Engineer: Which surface does the binder cover on this target, a DUF4936 family protein from Niveibacterium?

Analyst: A helical face and the strands beside it. The structures and changes in binding we discuss are all computed, not measured.

Engineer: The target sequence is: MSHLYIYYRIRPGTHETASVLAHAMLASLAQYAGHGRLMRRADDAETWMEVYEDVRSAPALLAAREHAVSSSGFAELIVGGAMHVEHFLPLEAQACA

The starting antibody Fv is: VH: QVQLVQSGAEVKKPGSSVKVSCKASGGTLSGNLISWVRQAPGQGLEWMGWILTGFGLENYAQKFQGRVIITADESSNTAYMELNSLKSEDTAVYYCAKHGPYSSSSGSPQLIIWFAIWGQGTMVTVSS VL: DIVLTQTPLSLPVSLGDQASISCRSSQSLVNDDGNNSLHWYLQKPGQSPKLLIYKATDRASGVPDRFSGSGSGTDFTLKISRVEAEDLGVYFCSQSDYTMQFTFGAGTKLELK

Co-folded model of the target and the binder:
């Protein structure tokens, strides 16, 4: 199962609006993942990360998220509109061993 | 402060649809999270879905997915809930509710929300 | 799905009694900040529900201090130190998870003996 980690920096003065929008986007995308969560960097309160675990289809989630970002204007709340996507797979033992 | 006034009671036949309105006064709906909650006679409360007005985002409880449509009209400051394919078990009082104020820690994205302000309710009766 | 179980479902009291209502969650409701997403509502006869307690312990504006909420994680309690006539009705607990899904307990009817 894929896991997606999407992080960005929140523009100063927009935290409350960004929190509501990011949570609403996570909720609207819940069908694409087993778990969704919003976190912040421990040493940098301005850096937030959306966590999507057990993603059924990463391309489908990312396409749906792009639509939600576009329709909500979420990128306007982000420094430079820059969102970083990290796509991970479990590091598990091979069956042949 | 903000007040939510809902449309009047409705009597519907099975298989039809109903659209209940929820007009805000004393404040704007724009940028607010609005939910619909129903209560069958003598029963508890059941959340149906929400809309985040002005941002094009909505979400529905799985039980109602495909039958409920929640919308908002910014120009009339009104939210709507449409329930399709009505059955007798849809007989209930339907409430709109505004969420907020939102609770988030400074710099934290964690969000806690509750039903702050409720409309007066709209009785929808489904009978043949 | 998070299930909220309220006990008792009916609570007969005399005016001036202390009342205690339990709400138990099938999953923990405490977040990473230590806050609980558990809220209490009162629905008086013929009225819409109204907020009493949010975040398990915080009284809403205008709620008398005879109402108190306690608990964390999965076990929550609403207490009324001295029941008054205006306190009669149905009490609901509700949860809000971070995916913005909401559920309610079945309700506890506070009524006169």
């Amino acid at each position: 199962m894929s896991h997606l980690y999407i992080y960005y920096r929140i523009r100063p003065g927009t935290h409350e609006t960004a929190s509501v929008l990011a949570h609403a986007m996570l909720a609207s995308l819940a069908q694409y993942a087993g778990h969704g969560r919003l976190m912040r960097r421990a040493d940098d309160a301005e850096t937030w990360m959306e966590v999507y675990e057990d993603v059924r289809s990463a391309p489908a989630l990312l396409a749906a998220r792009e639509h939600a970002v576009s329709s909500s204007g979420f990128a306007e709340l982000i420094v430079g509109g820059a969102m970083h996507v990290e796509h991970f797979l479990p590091l598990e033992a091979q069956a042949c061993a | 402060q903000v007040q939510l006034v809902q449309s009047g009671a409705e009597v519907k036949k099975p298989g039809s649809s109903v659209k209940v309105s929820c007009k805000a006064s004393g404040g704007t709906l724009s940028g607010n999270l609005i939910s619909w909650v129903r209560q069958a006679p003598g029963q508890g409360l059941e959340w149906m879905g929400w809309i985040l007005t002005g941002f094009g985002l909505e979400n529905y409880a799985q039980k109602f997915q495909g039958r409920v449509i929640i919308t908002a009209d910014e120009s009339s400051n009104t939210a709507y809930m449409e329930l399709n394919s009505l059955k007798s078990e849809d007989t209930a009082v339907y409430y709109c509710a505004k969420h907020g104020p939102y609770s988030s820690s400074s710099g934290s994205p964690q969000l806690i929300i509750w039903f702050a302000i409720w409309g007066q309710g709209t009785m929808v009766t489904v009978s043949s | 799905d998070i299930v909220l179980t309220q006990t008792p479902l009916s609570l007969p009291v005399s005016l001036g009694d202390q009342a205690s209502i339990s709400c138990r969650s099938s999953q923990s409701l405490v977040n990473d900040d230590g806050n609980n997403s558990l809220h209490w509502y009162l629905q008086k006869p013929g009225q819409s529900p109204k907020l009493l307690i949010y975040k398990a312990t915080d009284r809403a504006s205008g709620v008398p201090d005879r109402f108190s909420g306690s608990g964390s994680g999965t076990d929550f309690t609403l207490k009324i130190s001295r029941v008054e006539a205006e306190d009669l009705g149905v009490y609901f607990c509700s949860q809000s998870d971070y995916t913005m899904q909401f559920t309610f307990g079945a309700g506890t009817k506070l009524e006169l003996k």

Numbering runs sequentially along each chain. Binder residues carry VH or VL, and unprefixed residues are the target's. Each trial modifies the working design, the best so far. Does VH P109V make a tighter or a looser binder?

Analyst: Neither; predicted affinity matches the starting design. In CDR-H3, VH P109 rests against L38, M39, R40 and W48, and its backbone hydrogen-bonds to S19 and H23. Valine, similarly compact and nonpolar, keeps everything but the S19 bond, while the VH G107 backbone gains one to R40. That looks like an even trade, and proline stays.

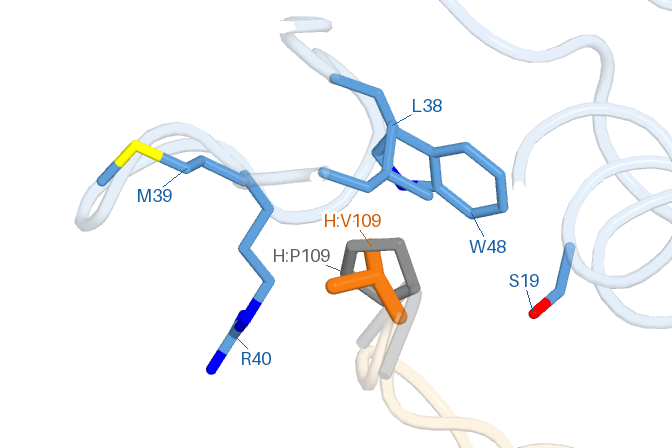
VH P109V near S19, L38, M39, R40 and W48, with the old side chain gray, the new one orange and target residues blue. Throughout, dashed lines are the polar contacts of just the one model drawn; the description keeps to bonds found in a majority of the models.

Engineer: Should VH F55N/N59Y/L111G with VL Y98R go into affinity maturation?

Analyst: No; the set is predicted to undermine binding severely. Beforehand, VH F55 lies against L21 and S72, VH N59 grazes A27, VH L111 covers V20 and H23, and the VL Y98 backbone bonds to H23. The variant cannot be placed reliably. Stripping hydrophobic side chains from the helical face may be responsible, but no substitution is isolated.

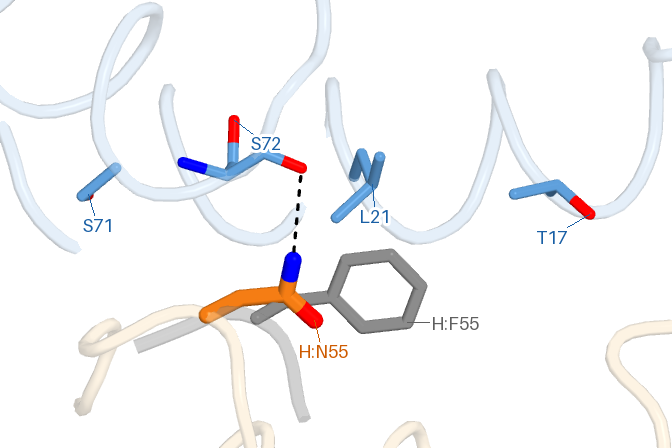
VH F55N beside T17, L21, S71 and S72.

Engineer: Judge VH W50L: does binding drop?

Analyst: No, it is predicted to hold steady. The CDR-H2 tryptophan meets A24 and A27, whereas the smaller leucine makes no lasting contact. Nearby, VH L52 loses V20 and VH F55 loses S72, but VH F55 gains T17 and L77, and VH L57 gains L21. The loop seems to compensate. Tryptophan is retained.

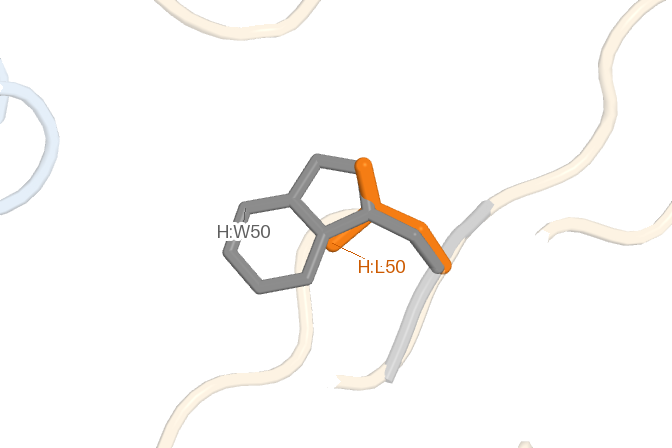
VH W50L, with the old binder laid onto the new pose and no target residue close enough to draw.

Engineer: What's the binding outcome of VH L57M/S108K/P109R with VL D32G?

Analyst: A large predicted reduction. In the working design, VH L57 contacts A24 and M25, VH S108 and VH P109 lie by R40 and W48, and VL D32 forms a salt bridge with R37. No dependable complex emerges afterward. Adding positive charges near R40 while removing the partner of R37 plausibly hurts, though the effects cannot be separated.

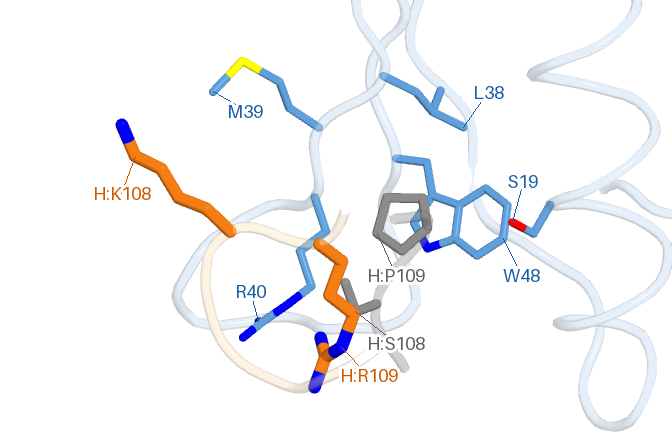
VH P109R/S108K near S19, L38, M39, R40 and W48, with the variant laid onto the earlier design's pose.

Engineer: Which direction does binding move with VH G107Y?

Analyst: Nowhere; the prediction stays flat. This CDR-H3 glycine only skims H15, R40, A45 and W48. Tyrosine bonds to R40 through its backbone, but its ring finds nothing to pack against, which may explain why it offers no advantage.

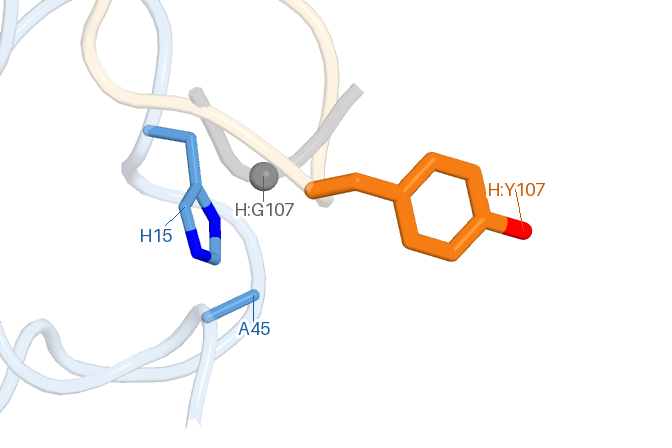
VH G107Y with H15 and A45.

Engineer: Is VH G107S deleterious?

Analyst: No, it is neutral in the model. Of glycine's faint contacts, serine keeps only R40, while VH L57 picks up A68. The position apparently tolerates small and large side chains, and glycine stays.

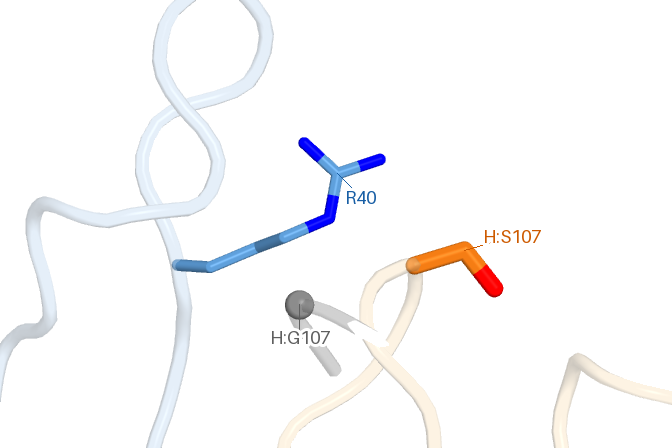
VH G107S near R40, with the old binder laid onto the new pose.

Engineer: Is VH L52P tighter or looser than the working design?

Analyst: Neither, by prediction. The CDR-H2 leucine covers V20 and L21, and the shorter proline reaches only V20. VH L33 gains V20, VH F55 swaps S72 for T17, VH L57 gains A68 and VL M100 loses A24. These shifts seem to cancel, so leucine remains.

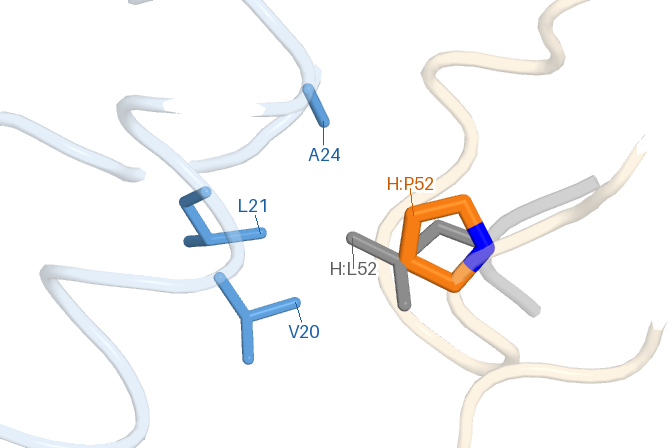
VH L52P beside V20, L21 and A24.

Engineer: Should VH Q110E go into affinity maturation?

Analyst: It's optional; predicted binding seems unaffected, and glutamine stays. Its amide hydrogen-bonds to the L38 backbone. Glutamate, lacking a side-chain donor, loses that bond and merely brushes S19, H23 and R37. Either the bond contributes little or attraction to R37 offsets its loss.

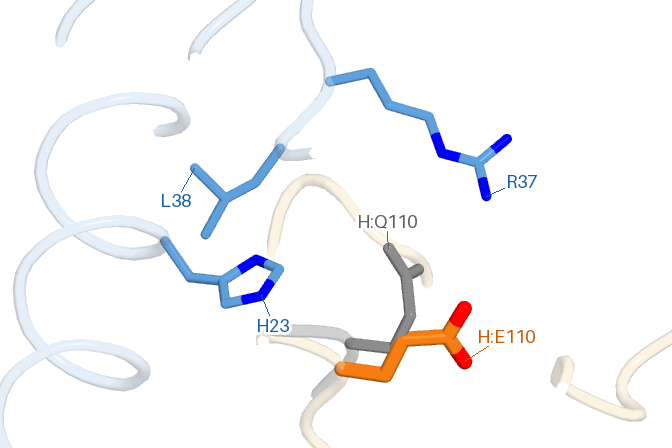
VH Q110E near H23, R37 and L38.

Engineer: Does binding drop with VH N59D?

Analyst: No, the computed binding holds steady. At this CDR-H2 position, asparagine and aspartate both just graze A27, whose methyl group offers a charge no partner. VL T99 gains A30 and VL M100 gains A27, without evident benefit.

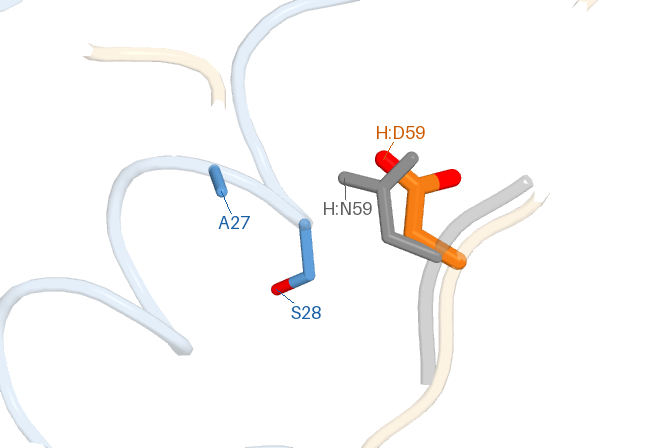
VH N59D near A27 and S28.

Engineer: And the outcome of VH N59Y alone?

Analyst: No meaningful predicted shift. Tyrosine turns the glancing contact with A27 into proper packing, but covering an alanine probably buys little. Asparagine stays. This also suggests that VH N59Y alone does not explain the second trial's loss.

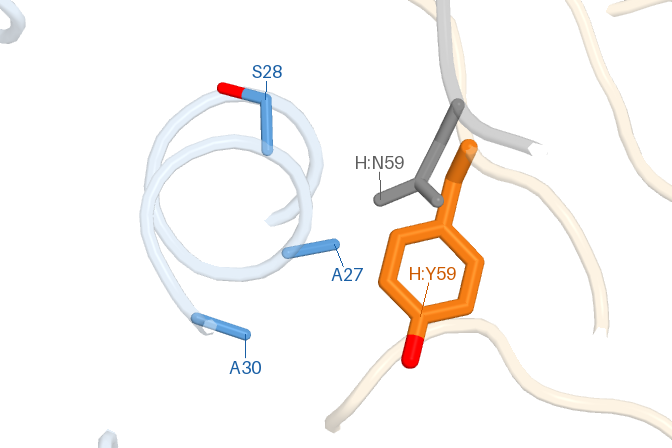
VH N59Y near A27, S28 and A30.

Engineer: Which way does binding move with VH F55Y?

Analyst: Upward, in the prediction, and it joins the working design. Both rings sit against L21 and S72. An added hydroxyl could suit a spot where hydrophobic and polar surface meet, but the unchanged contacts don't explain the gain.

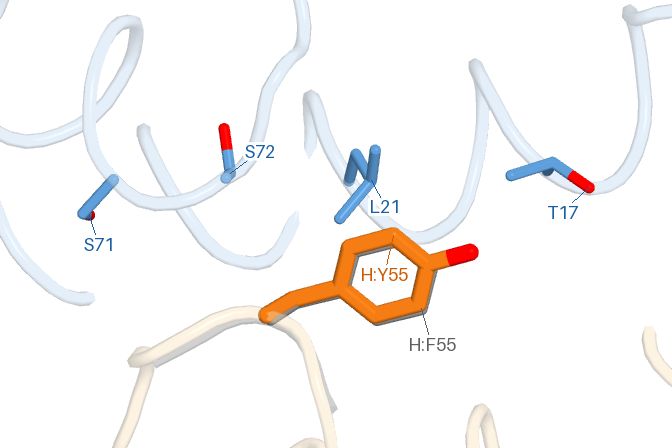
VH F55Y among T17, L21, S71 and S72.

Engineer: Is VH G107L deleterious on that background?

Analyst: No, it is predicted to be neutral. Here the glycine backbone bonds to W48, and with leucine the backbone bonds to R40 instead. As with tyrosine, the side chain adds no packing, and the substitution is set aside.

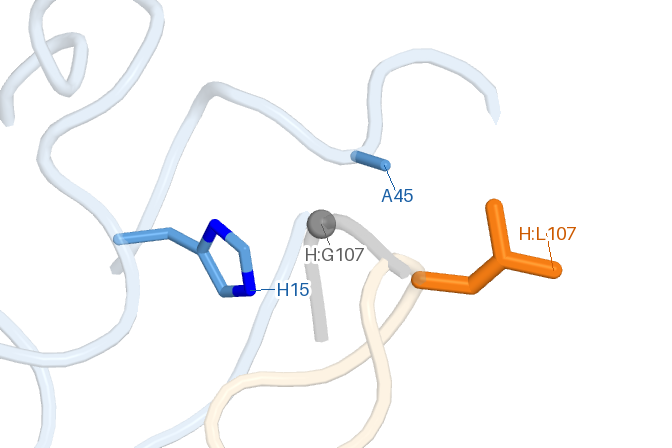
VH G107L with H15 and A45.

Engineer: Is VH L57I/S106T with VL Y98S/M100P tighter or looser?

Analyst: Far looser, as modelled. In the current working design, VH L57 meets A24 and A68, while VH S106 has no stable contact. In CDR-L3, VL Y98 bonds to H35 and leans on R37, and VL M100 covers H23 and A24. The variant has no trustworthy placement. Shrinking both light-chain side chains and constraining their loop with proline could be the cause, but that is inference.

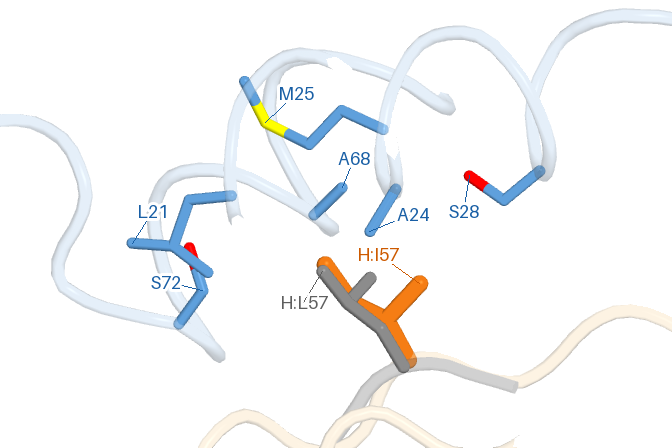
VH L57I amid L21, A24, M25, S28, A68 and S72.

Engineer: Should VH P101Y go into affinity maturation?

Analyst: Yes; it is predicted to boost binding and is carried forward. This CDR-H3 proline makes no consistent contact, whereas tyrosine reaches E16 and V20, and VH Y102 gives up V20. The new ring probably covers the helix better, lying across valine and glutamate's nonpolar stem.

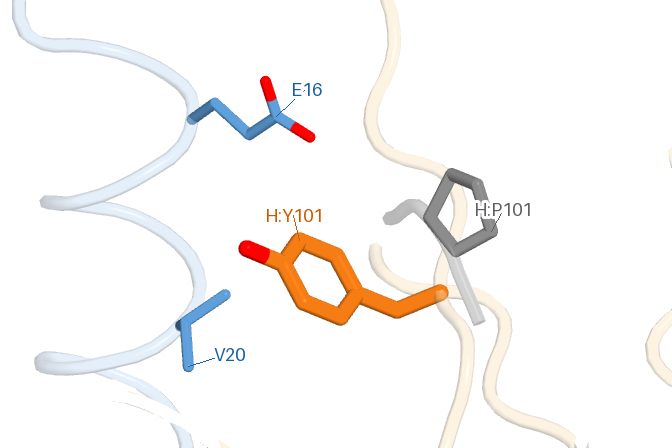
VH P101Y beside E16 and V20.

Engineer: Judge VH N59A/S108N/L111N with VL Y98I: does binding drop?

Analyst: Yes, it drops sharply in the prediction. VH A59 loosens the contact with A27, and VH N108 remains peripheral, like the serine. VH N111 bonds to H23 but loses leucine's packing on V20. VL I98 only skims H23 and G36, where tyrosine lay along H35, G36 and R37, bonding to H35 and the G36 backbone. VH Y55 gains a backbone bond to S72 and VL M100 gains A27, apparently too little. The losses at VH 111 and VL 98 are likely causes, though neither is tested alone.

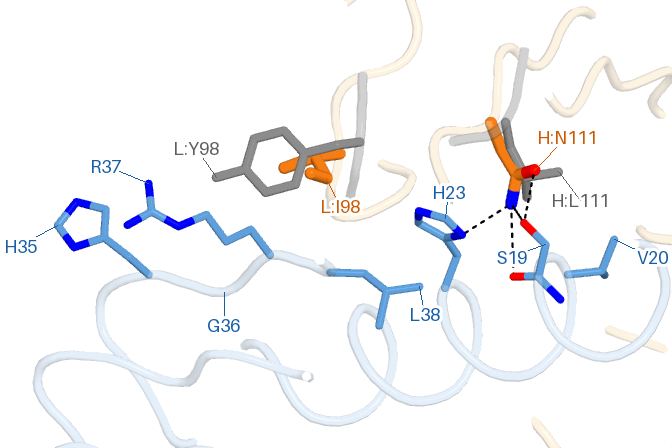
VH L111N and VL Y98I near S19, V20, H23, H35, G36, R37 and L38.

Engineer: What's the outcome of VH L57I/S103V/G107L with VL T99Y?

Analyst: A predicted improvement, and the whole set is kept. VH I57 holds A24 and trades M25 and A68 for S72. VH V103 packs against E16 and S19, which serine only brushed. VH L107 swaps glycine's backbone bond to W48 for one to R40, and now packs there too.

Where threonine grazed A27 and G36, VL Y99 contacts L26, A30 and G36 and bonds to the G36 backbone. VL Y98 adds H23 packing and a bond to the L38 backbone, and VL M100 gains A27. VH N59 loses A27, and VH P109 loses its S19 bond. Larger side chains seem to fill out the interface, but none can be credited individually; VH G107L alone was neutral on an earlier background.

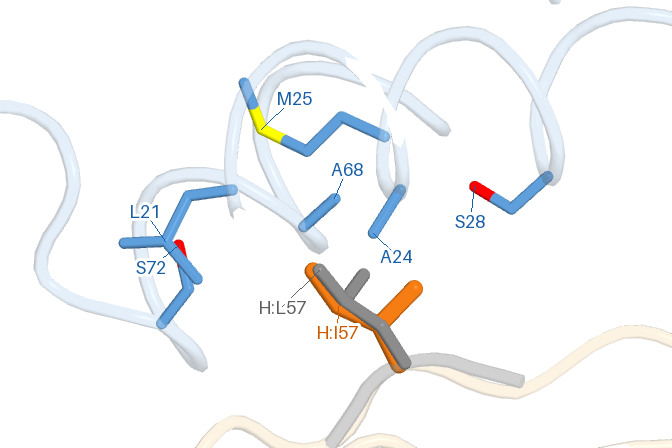
VH L57I amid L21, A24, M25, S28, A68 and S72.

Engineer: Which design is best overall?

Analyst: That last one, combining VH F55Y/L57I/P101Y/S103V/G107L and VL T99Y. It is predicted to bind far better than the start, with a confidently modelled interface.

Its sequence is: VH: QVQLVQSGAEVKKPGSSVKVSCKASGGTLSGNLISWVRQAPGQGLEWMGWILTGYGIENYAQKFQGRVIITADESSNTAYMELNSLKSEDTAVYYCAKHGYYVSSSLSPQLIIWFAIWGQGTMVTVSS VL: DIVLTQTPLSLPVSLGDQASISCRSSQSLVNDDGNNSLHWYLQKPGQSPKLLIYKATDRASGVPDRFSGSGSGTDFTLKISRVEAEDLGVYFCSQSDYYMQFTFGAGTKLELK

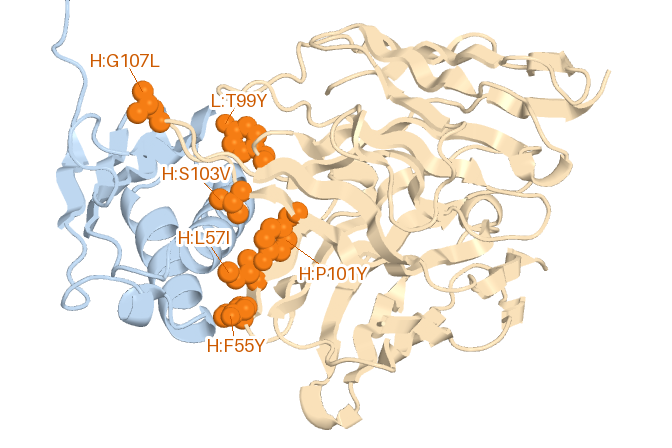
The final complex, with the target pale blue, the binder pale orange and side chains that differ from the start as orange spheres.

Engineer: So what does this target want from a binder?

Analyst: The predictions favor nonpolar and aromatic coverage of the helical face. Tyrosines at VH 55, against L21 and S72, and VH 101, against E16 and V20, have the clearest support. The best design also places aliphatic side chains at VH 57, 103 and 111, and methionine at VL 100 over H23, A24 and A27.

Along the strands, the predictions favor a compact nonpolar residue at VH 109, against L38, R40 and W48, and tyrosines at VL 98 and 99, which combine packing with hydrogen bonds to the target backbone. The single substitutions tried at VH 50, 52, 59, 107 and 110 change little. Avoid combinations that strip VH L111 or VL Y98, or that put positive charge near R40 while removing VL D32, remembering that those warnings rest on grouped substitutions.